# Tuning a minibinder against an FeS cluster biogenesis protein

The target is an FeS cluster biogenesis domain-containing protein from Bdellovibrionota, or possibly one domain of it. The site combines a helical surface with a neighbouring stretch of strand and loop. The binder was a 69-residue miniprotein that approached it mainly through its second strand and its helix.

Target sequence: MSDSVIDRDRINTPQIQLEDEARNQLIMMWKFDPTLEDKVFRFSIDGKGCDGFDYACGFDVAHDEDFKVLVEGSENKFFAFDPFAARYMPFVQLDFKQDFQNNTEGFVVTNLAQTDFKGKFWRKDPTKELPLKGQQ

Starting binder: DDSARVNVYSYFRVDAGPLIEYKKTFRVRRGEDIDEFREYAYPLTYRRLQKQYPGKDIDLTVDIEVEAQ

In silico complex, binder last:
Amino acid sequence: MSDSVIDRDRINTPQIQLEDEARNQLIMMWKFDPTLEDKVFRFSIDGKGCDGFDYACGFDVAHDEDFKVLVEGSENKFFAFDPFAARYMPFVQLDFKQDFQNNTEGFVVTNLAQTDFKGKFWRKDPTKELPLKGQQ
Amino acid sequence: DDSARVNVYSYFRVDAGPLIEYKKTFRVRRGEDIDEFREYAYPLTYRRLQKQYPGKDIDLTVDIEVEAQ
């Protein structure tokens, strides 16, 4: 078996900044939807698009190789990251947004570590701030 | 499976404005107490409306319809 490109021993467990609206949405969905009883909320990278990796998140069955993070305020509900996602999204913000006027909603994932993975780095110039990934 | 689809209709006004409808479908346990689900959904929806319309009066009604099948 060829080895993986990802060395799991060099990957720290990811950190999640879980916004209140996302936490409340997850808790509601796990509370009322029985098809989610044995699911985790899983982060993965689906491939490459024109502008880099395609991120995905949603309820799914956990994989054995996943990094698991207990959802704050739950006894037994988890986030899961595949090792590739754990490597490239070690610090994420998860929010949930609704637009009641336009009848749209969804979970919003922001990679808070993305400036370290751009092909262009900012210097530690005290007069300049690092760019943030991801205004849509 | 052990789930049913419910349609959650949120009817709201911002101040004395027009009535607006927001509809979402959820899955719930078959036979779920719909009044209990509505009591859970109402305060969550109200708070989110207050975030989208800060400083405004929100008038909200939540109706739930169980889908056939």

All structures and binding effects described here were computed, not measured. A script picked the swaps, and each mutant was built on the running best and compared with it.

## The helical surface and the Phe100 patch

The first mutant was Arg27Glu/Tyr40Phe. Arg27, on the second strand, lay against target Asp33, while Tyr40, on the helix, rested on target Met28, Lys31 and Phe32. In the prediction, the pair seemed to diminish affinity sharply. Phe40 lost touch with Lys31, and Glu27 stayed beside Asp33. Placing one acid next to another may have been costly, but the two swaps could not be separated.

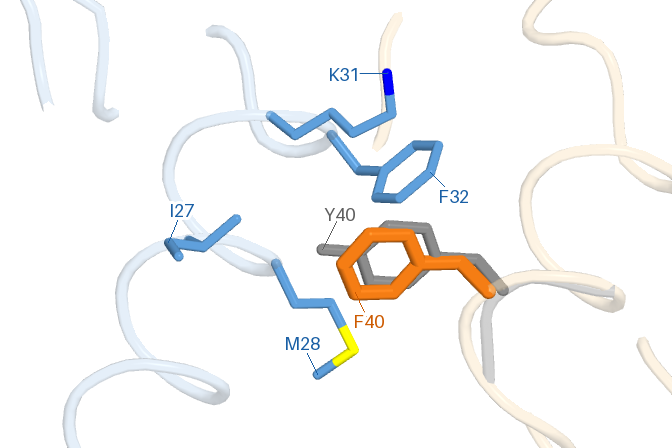
Tyr40Phe beside target Ile27, Met28, Lys31 and Phe32, with the old side chain gray, the new one orange and target residues blue. Only one of the repeated predictions is pictured each time, with dashes for its possible hydrogen bonds; the text counts only contacts that most of the models share.

In Phe26Lys/Leu49Asn, the strand's Phe26 had contacted target Met28, and the helix's Leu49 target Phe100. The computed verdict was strongly affinity-reducing. The mutant could not be placed reliably on the target. Both swaps put polar groups where hydrophobic surfaces had met, so either or both could have been responsible.

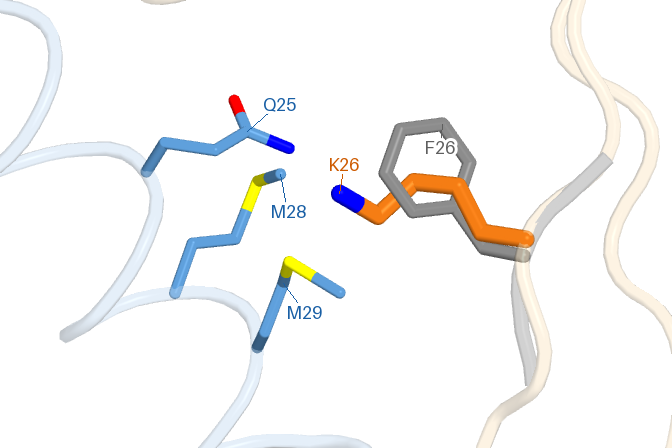
Phe26Lys, overlaid on the earlier design's pose, near target Gln25, Met28 and Met29.

Ile20Leu/Arg48Met changed a strand residue that only grazed target Phe100 and a well-connected helix residue. Arg48 formed a salt bridge with target Glu21, hydrogen bonded to its backbone and to Gln25 and Gln98, and leaned on Phe96 and Phe100. This mutant's predicted affinity rose above the running best, and both swaps were carried forward. Leu20 made no lasting contact, while Met48 settled against target Glu21, Lys97, Gln98 and Phe100. Binder Arg47 also gained contact with Glu21 and a salt bridge to target Asp20. Methionine plausibly filled this partly aromatic pocket without the cost of burying a charge, though it was never tested alone.

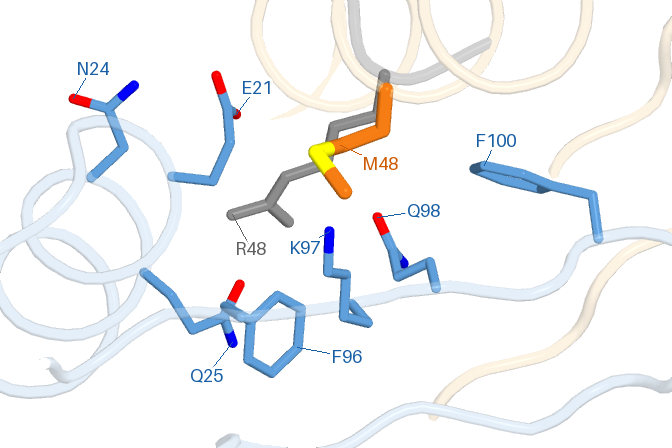
Arg48Met among target Glu21, Gln25, Phe96, Lys97, Gln98 and Phe100.

Gln52Tyr sat further along the helix, where the glutamine touched target Asp99 and Phe100, hydrogen bonding to the former and to the latter's backbone. When it was introduced, modelled binding held steady, so it was not kept. Tyrosine retained the Asp99 bond and reached target Gln101 but gave up the backbone bond. Binder Tyr22 and Phe26 gained contacts while Thr45 and Arg47 lost some, which looked like an even trade.

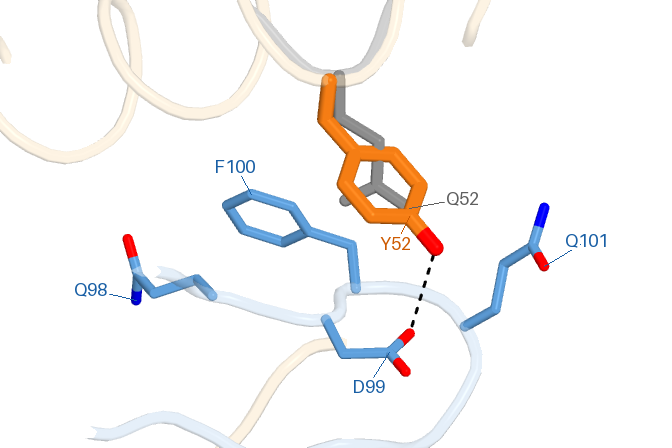
Gln52Tyr beside target Asp99, Phe100 and Gln101.

Ala41Leu altered a helix position that scarcely reached target Met28. One would expect this mutant, from its model, to bind more tightly, and it became the running best. Leu41 packed properly against Met28. The larger hydrophobic side chain probably filled space that alanine had left empty, and as a lone swap it could take the credit.

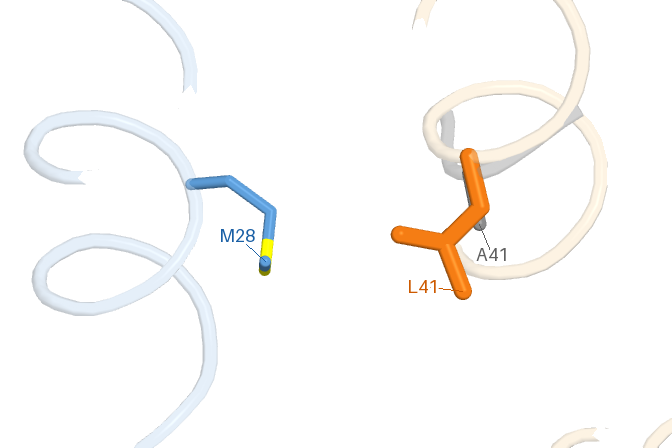
Ala41Leu next to target Met28.

## The second strand and the helix beside it

Lys24Arg replaced a strand lysine that lay against target Glu105 and formed a salt bridge with it. The swap seemed to leave predicted affinity intact and was not adopted. Arginine preserved the bridge and added a hydrogen bond to target Gln25, with small gains at binder Tyr22 and Phe37. Either long, positive side chain apparently served the purpose.

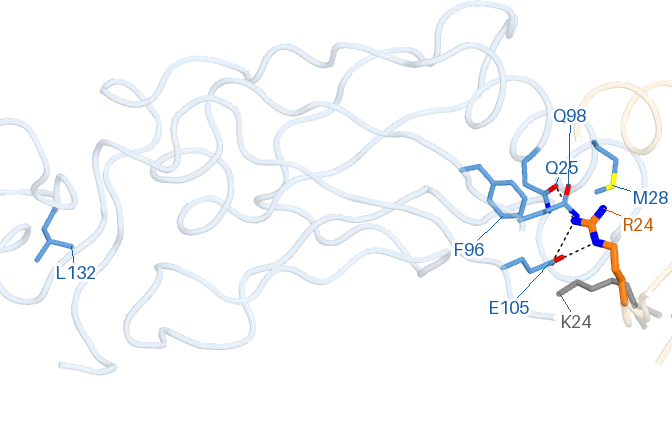
Lys24Arg near target Gln25, Gln98 and Glu105.

Next came Val28Pro/Met48Asn. The strand's Val28 only brushed target Phe32 and Pro34, whereas Met48 by now touched target Glu21, Phe96, Lys97, Gln98 and Phe100. The prediction classed the pair as severely affinity-reducing. Asn48 hydrogen bonded to Gln98 and still met Phe100, but no longer reached the other pocket residues. Pro28 remained marginal, while neighbouring Arg29 shifted its backbone partner from target Lys31 to Phe32. An underfilled pocket, a strand strained by proline, or both could explain the drop.

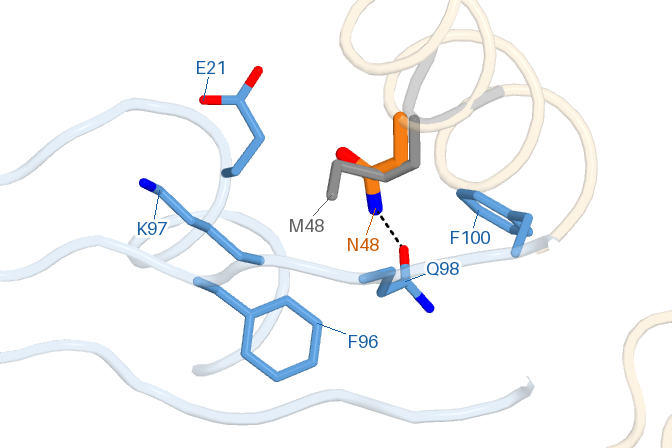
Met48Asn among target Glu21, Phe96, Lys97, Gln98 and Phe100.

In Tyr22His/Val28Ser, the strand's Tyr22 had hydrogen bonded to target Gln98 and Glu105 while resting on Phe100 and Asn103, and Val28 again had little contact. The mutant's computed affinity sank far below the running best. His22 stayed against Phe100 and Asn103 and bonded to Asn103 in place of the tyrosine's partners. Ser28 hardly met the target. Both mutants lacking Val28 had now fared badly, so it may have supported the binder's own fold, though neither isolated it.

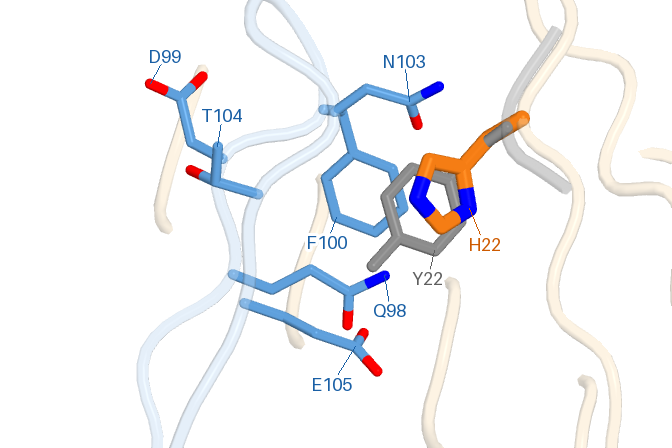
Tyr22His near target Gln98, Phe100, Asn103 and Glu105.

Glu21Pro/Arg29Lys changed both ends of the same strand. Binder Glu21 skimmed target Asn103, and Arg29 bonded to the backbone of target Lys31 and touched Pro34. With these swaps in place, predicted binding was essentially unchanged, and the running best stood. Pro21 remained peripheral, and Lys29 made a backbone-to-backbone hydrogen bond with target Phe32. Such a bond needs no particular side chain, which may explain the tolerance.

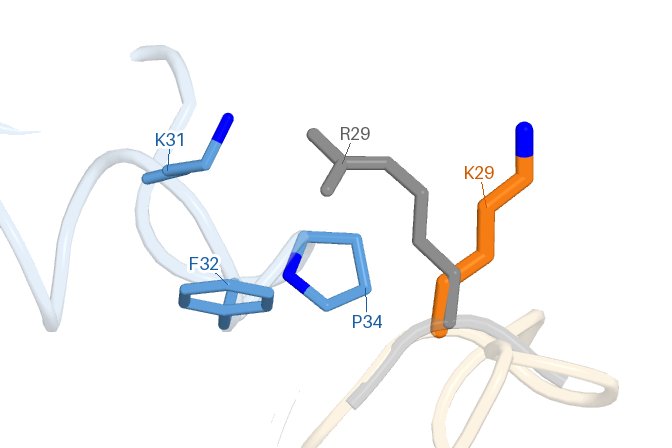
Arg29Lys beside target Lys31, Phe32 and Pro34.

Tyr22Arg/Phe26Trp replaced two strand aromatics, the tyrosine that bonded to target Gln98 and Glu105 and the phenylalanine on target Met28. One would expect this mutant to bind more weakly. Yet Arg22 bonded to target Gln98 and Asn103 and formed a salt bridge with Glu105, while Trp26 covered both Met28 and Met29. These contacts did not explain the decline.

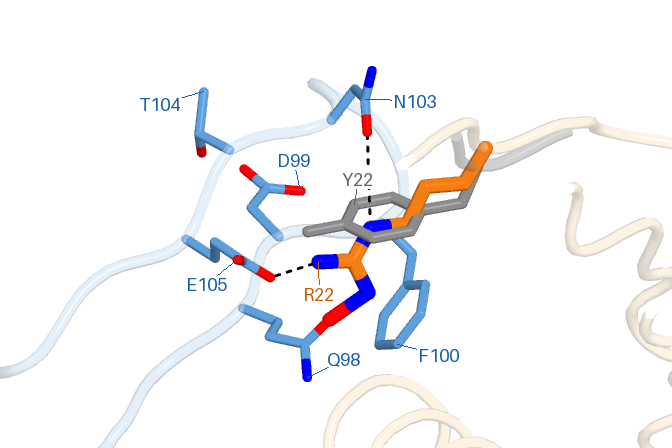
Tyr22Arg near target Gln98, Phe100, Asn103 and Glu105.

## Around the target's two exposed phenylalanines

Gln52Gly removed the helix side chain that touched and hydrogen bonded to target Asp99 and Phe100. In the model it seemed to diminish affinity. Gly52 had no consistent contact, and binder Thr45 also came away from Phe100. Since tyrosine had been tolerated, the position probably needed a side chain able to reach this part of the target. Glycine may also have loosened the helix.

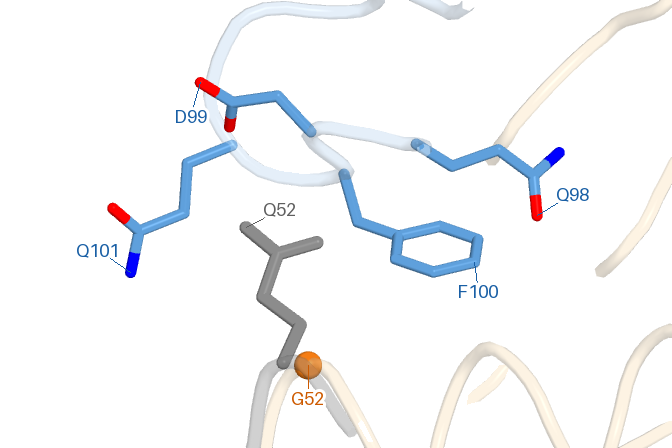
Gln52Gly beside target Asp99, Phe100 and Gln101.

Glu32Arg/Leu49Gln involved a loop glutamate lying on target Phe32 and the helix leucine on target Phe100. The computed call was affinity-reducing. Arg32 still touched Phe32 but brought positive charge close to target Lys31. Gln49 stayed on Phe100 and bonded to target Gln98. Binder Ser10 and Leu20 gained contacts, while Arg47 lost its salt bridge to target Glu21. Charge repulsion and a more polar cover over Phe100 were both plausible causes.

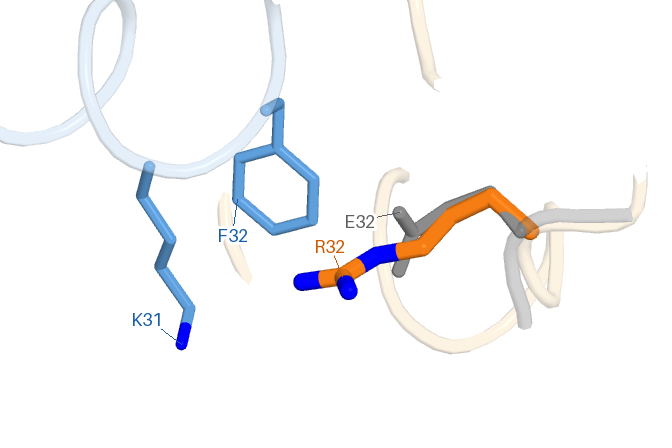
Glu32Arg beside target Lys31 and Phe32.

Asp2Ile/Met48Ile paired a loop residue that just reached target Pro34 with the methionine in the pocket by target Phe96 and Phe100. Predicted affinity fell a long way below the running best. Ile2 now rested on Pro34, but Ile48 touched only target Gln98 and Phe100, much as asparagine had. Hydrophobicity alone therefore looked insufficient, and methionine's unbranched reach probably mattered, although the swap at position 2 could have contributed.

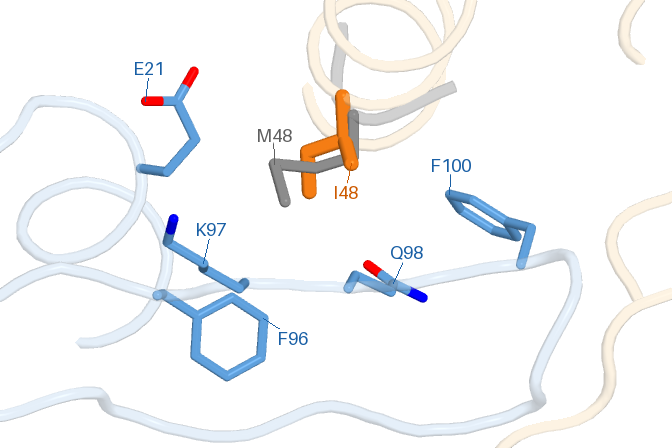
Met48Ile among target Glu21, Phe96, Lys97, Gln98 and Phe100.

## Target Glu105, Asn103 and the face around Met28

Lys24Val took out the strand lysine paired with target Glu105. When it was introduced, predicted binding declined steeply. No trustworthy bound arrangement emerged. Valine suits a strand but is short and uncharged, so, taken with the arginine result, this suggested that a long, positive side chain here helped anchor the binder.

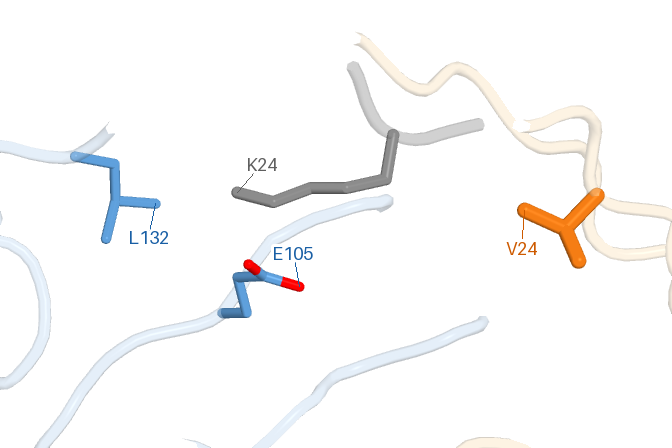
Lys24Val, overlaid on the earlier design's pose, near target Glu105 and Leu132.

Tyr22Asn/Lys24Arg changed both strand residues that engaged target Glu105, the tyrosine through a hydrogen bond and the lysine through a salt bridge. One would expect this mutant to bind about as tightly as the running best, which stayed in place. Asn22 touched target Phe100 and bonded to Asn103. Arg24 kept the bridge, bonded to target Gln25 and lay against Gln98. Tyrosine's hydrogen bonds were thus apparently dispensable, at least with arginine nearby, which cautioned against blaming position 22 alone for the earlier losses.

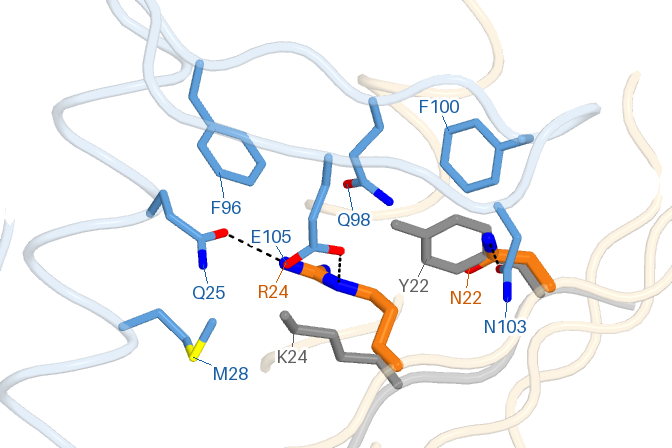
Tyr22Asn/Lys24Arg near target Gln25, Gln98, Phe100, Asn103 and Glu105.

Leu44Arg altered a helix leucine that sat on target Asn24 and Met28. It seemed to lower predicted affinity. Arg44 left both residues and hydrogen bonded to target Gln25 instead, and binder Leu41 lost Met28 as well. The new polar bond probably could not repay the loss of hydrophobic cover on the methionine.

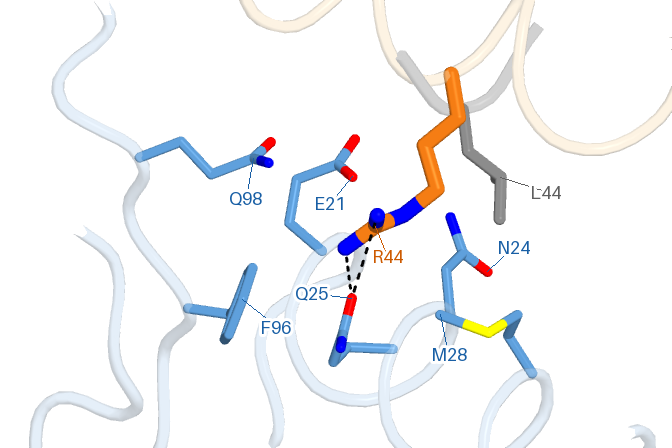
Leu44Arg near target Asn24, Gln25 and Met28.

Lys23Thr concerned a strand residue whose backbone hydrogen bonded to target Asn103. The prediction marked it affinity-neutral, and it was not carried forward. Thr23 made the same bond, so the side chain probably mattered little to the interface.

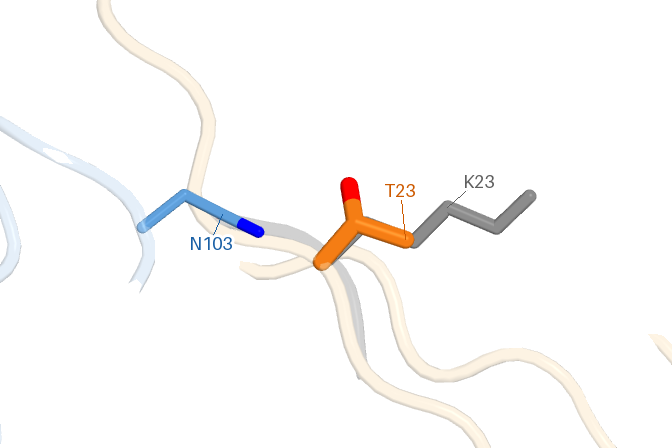
Lys23Thr beside target Asn103.

In Thr25Glu/Tyr40Val, the strand's Thr25 had no regular partner, while Tyr40 lay across target Met28, Lys31 and Phe32. Modelled affinity stayed level with the running best, which was retained. Glu25 stayed clear of the target, and Val40 kept Met28 and Phe32. It lost Lys31, which formed a salt bridge with binder Glu36 instead. Phe40 had lost the same contact, so this result shifted suspicion for the first mutant's drop toward Arg27Glu, without proving it.

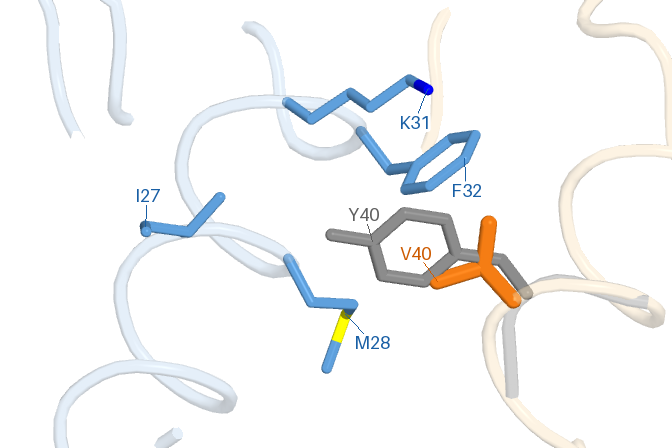
Tyr40Val beside target Ile27, Met28, Lys31 and Phe32.

Glu36Tyr/Leu41Gly changed two helix residues, a glutamate at the fringe of target Lys31 and the leucine on target Met28. With both introduced, computed binding declined drastically. The model could not settle on a convincing complex. Glycine removed the side chain that had helped at position 41 and may have weakened the helix, though a contribution from Tyr36 could not be excluded.

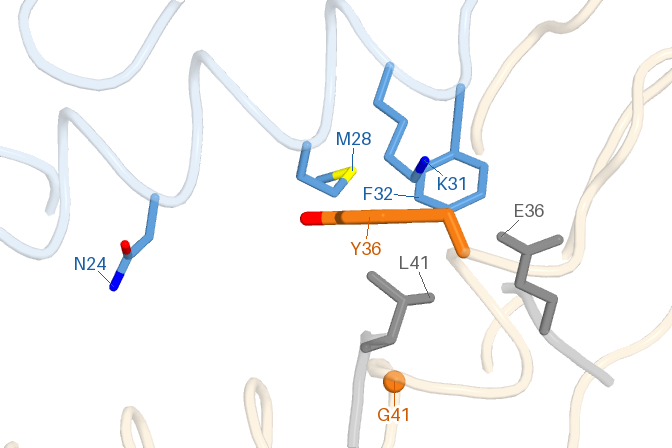
Glu36Tyr/Leu41Gly, overlaid on the earlier design's pose, near target Asn24, Met28, Lys31 and Phe32.

## What the target wants from a binder

The best design overall carried Ile20Leu/Ala41Leu/Arg48Met. It was predicted to bind far better than the starting design, with a confidently modelled interface.

Final binder: DDSARVNVYSYFRVDAGPLLEYKKTFRVRRGEDIDEFREYLYPLTYRMLQKQYPGKDIDLTVDIEVEAQ

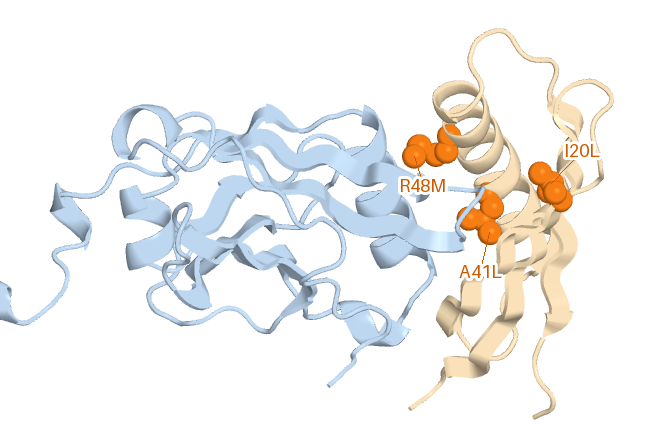
The final complex, with the target pale blue, the binder pale orange and the side chains changed from the start as orange spheres.

The predictions favored hydrophobic cover on two target patches. Around Met28, single swaps supported leucine at binder positions 41 and 44, with Phe26 alongside and either tyrosine or valine at 40. Around Phe96 and Phe100, they favored a long, unbranched, uncharged methionine at binder position 48 and leucine at 49, though that evidence came from paired swaps.

Among the polar contacts, the models favored lysine or arginine at binder position 24, facing target Glu105, and glutamine or tyrosine at 52, reaching target Asp99 and Phe100. Binder positions 21, 23, 25 and 29, which were peripheral or bonded through backbone, tolerated the changes tried.

The predictions argued against losing the positive side chain at binder position 24, putting glycine at helix contacts, and placing charged or polar groups on the hydrophobic patches. More tentatively, they disfavored replacing binder Val28 or setting like charges beside target Lys31 and Asp33. Extra hydrogen bonds were no guarantee of better predicted binding, and the clearest gain came from filling a small gap beside target Met28.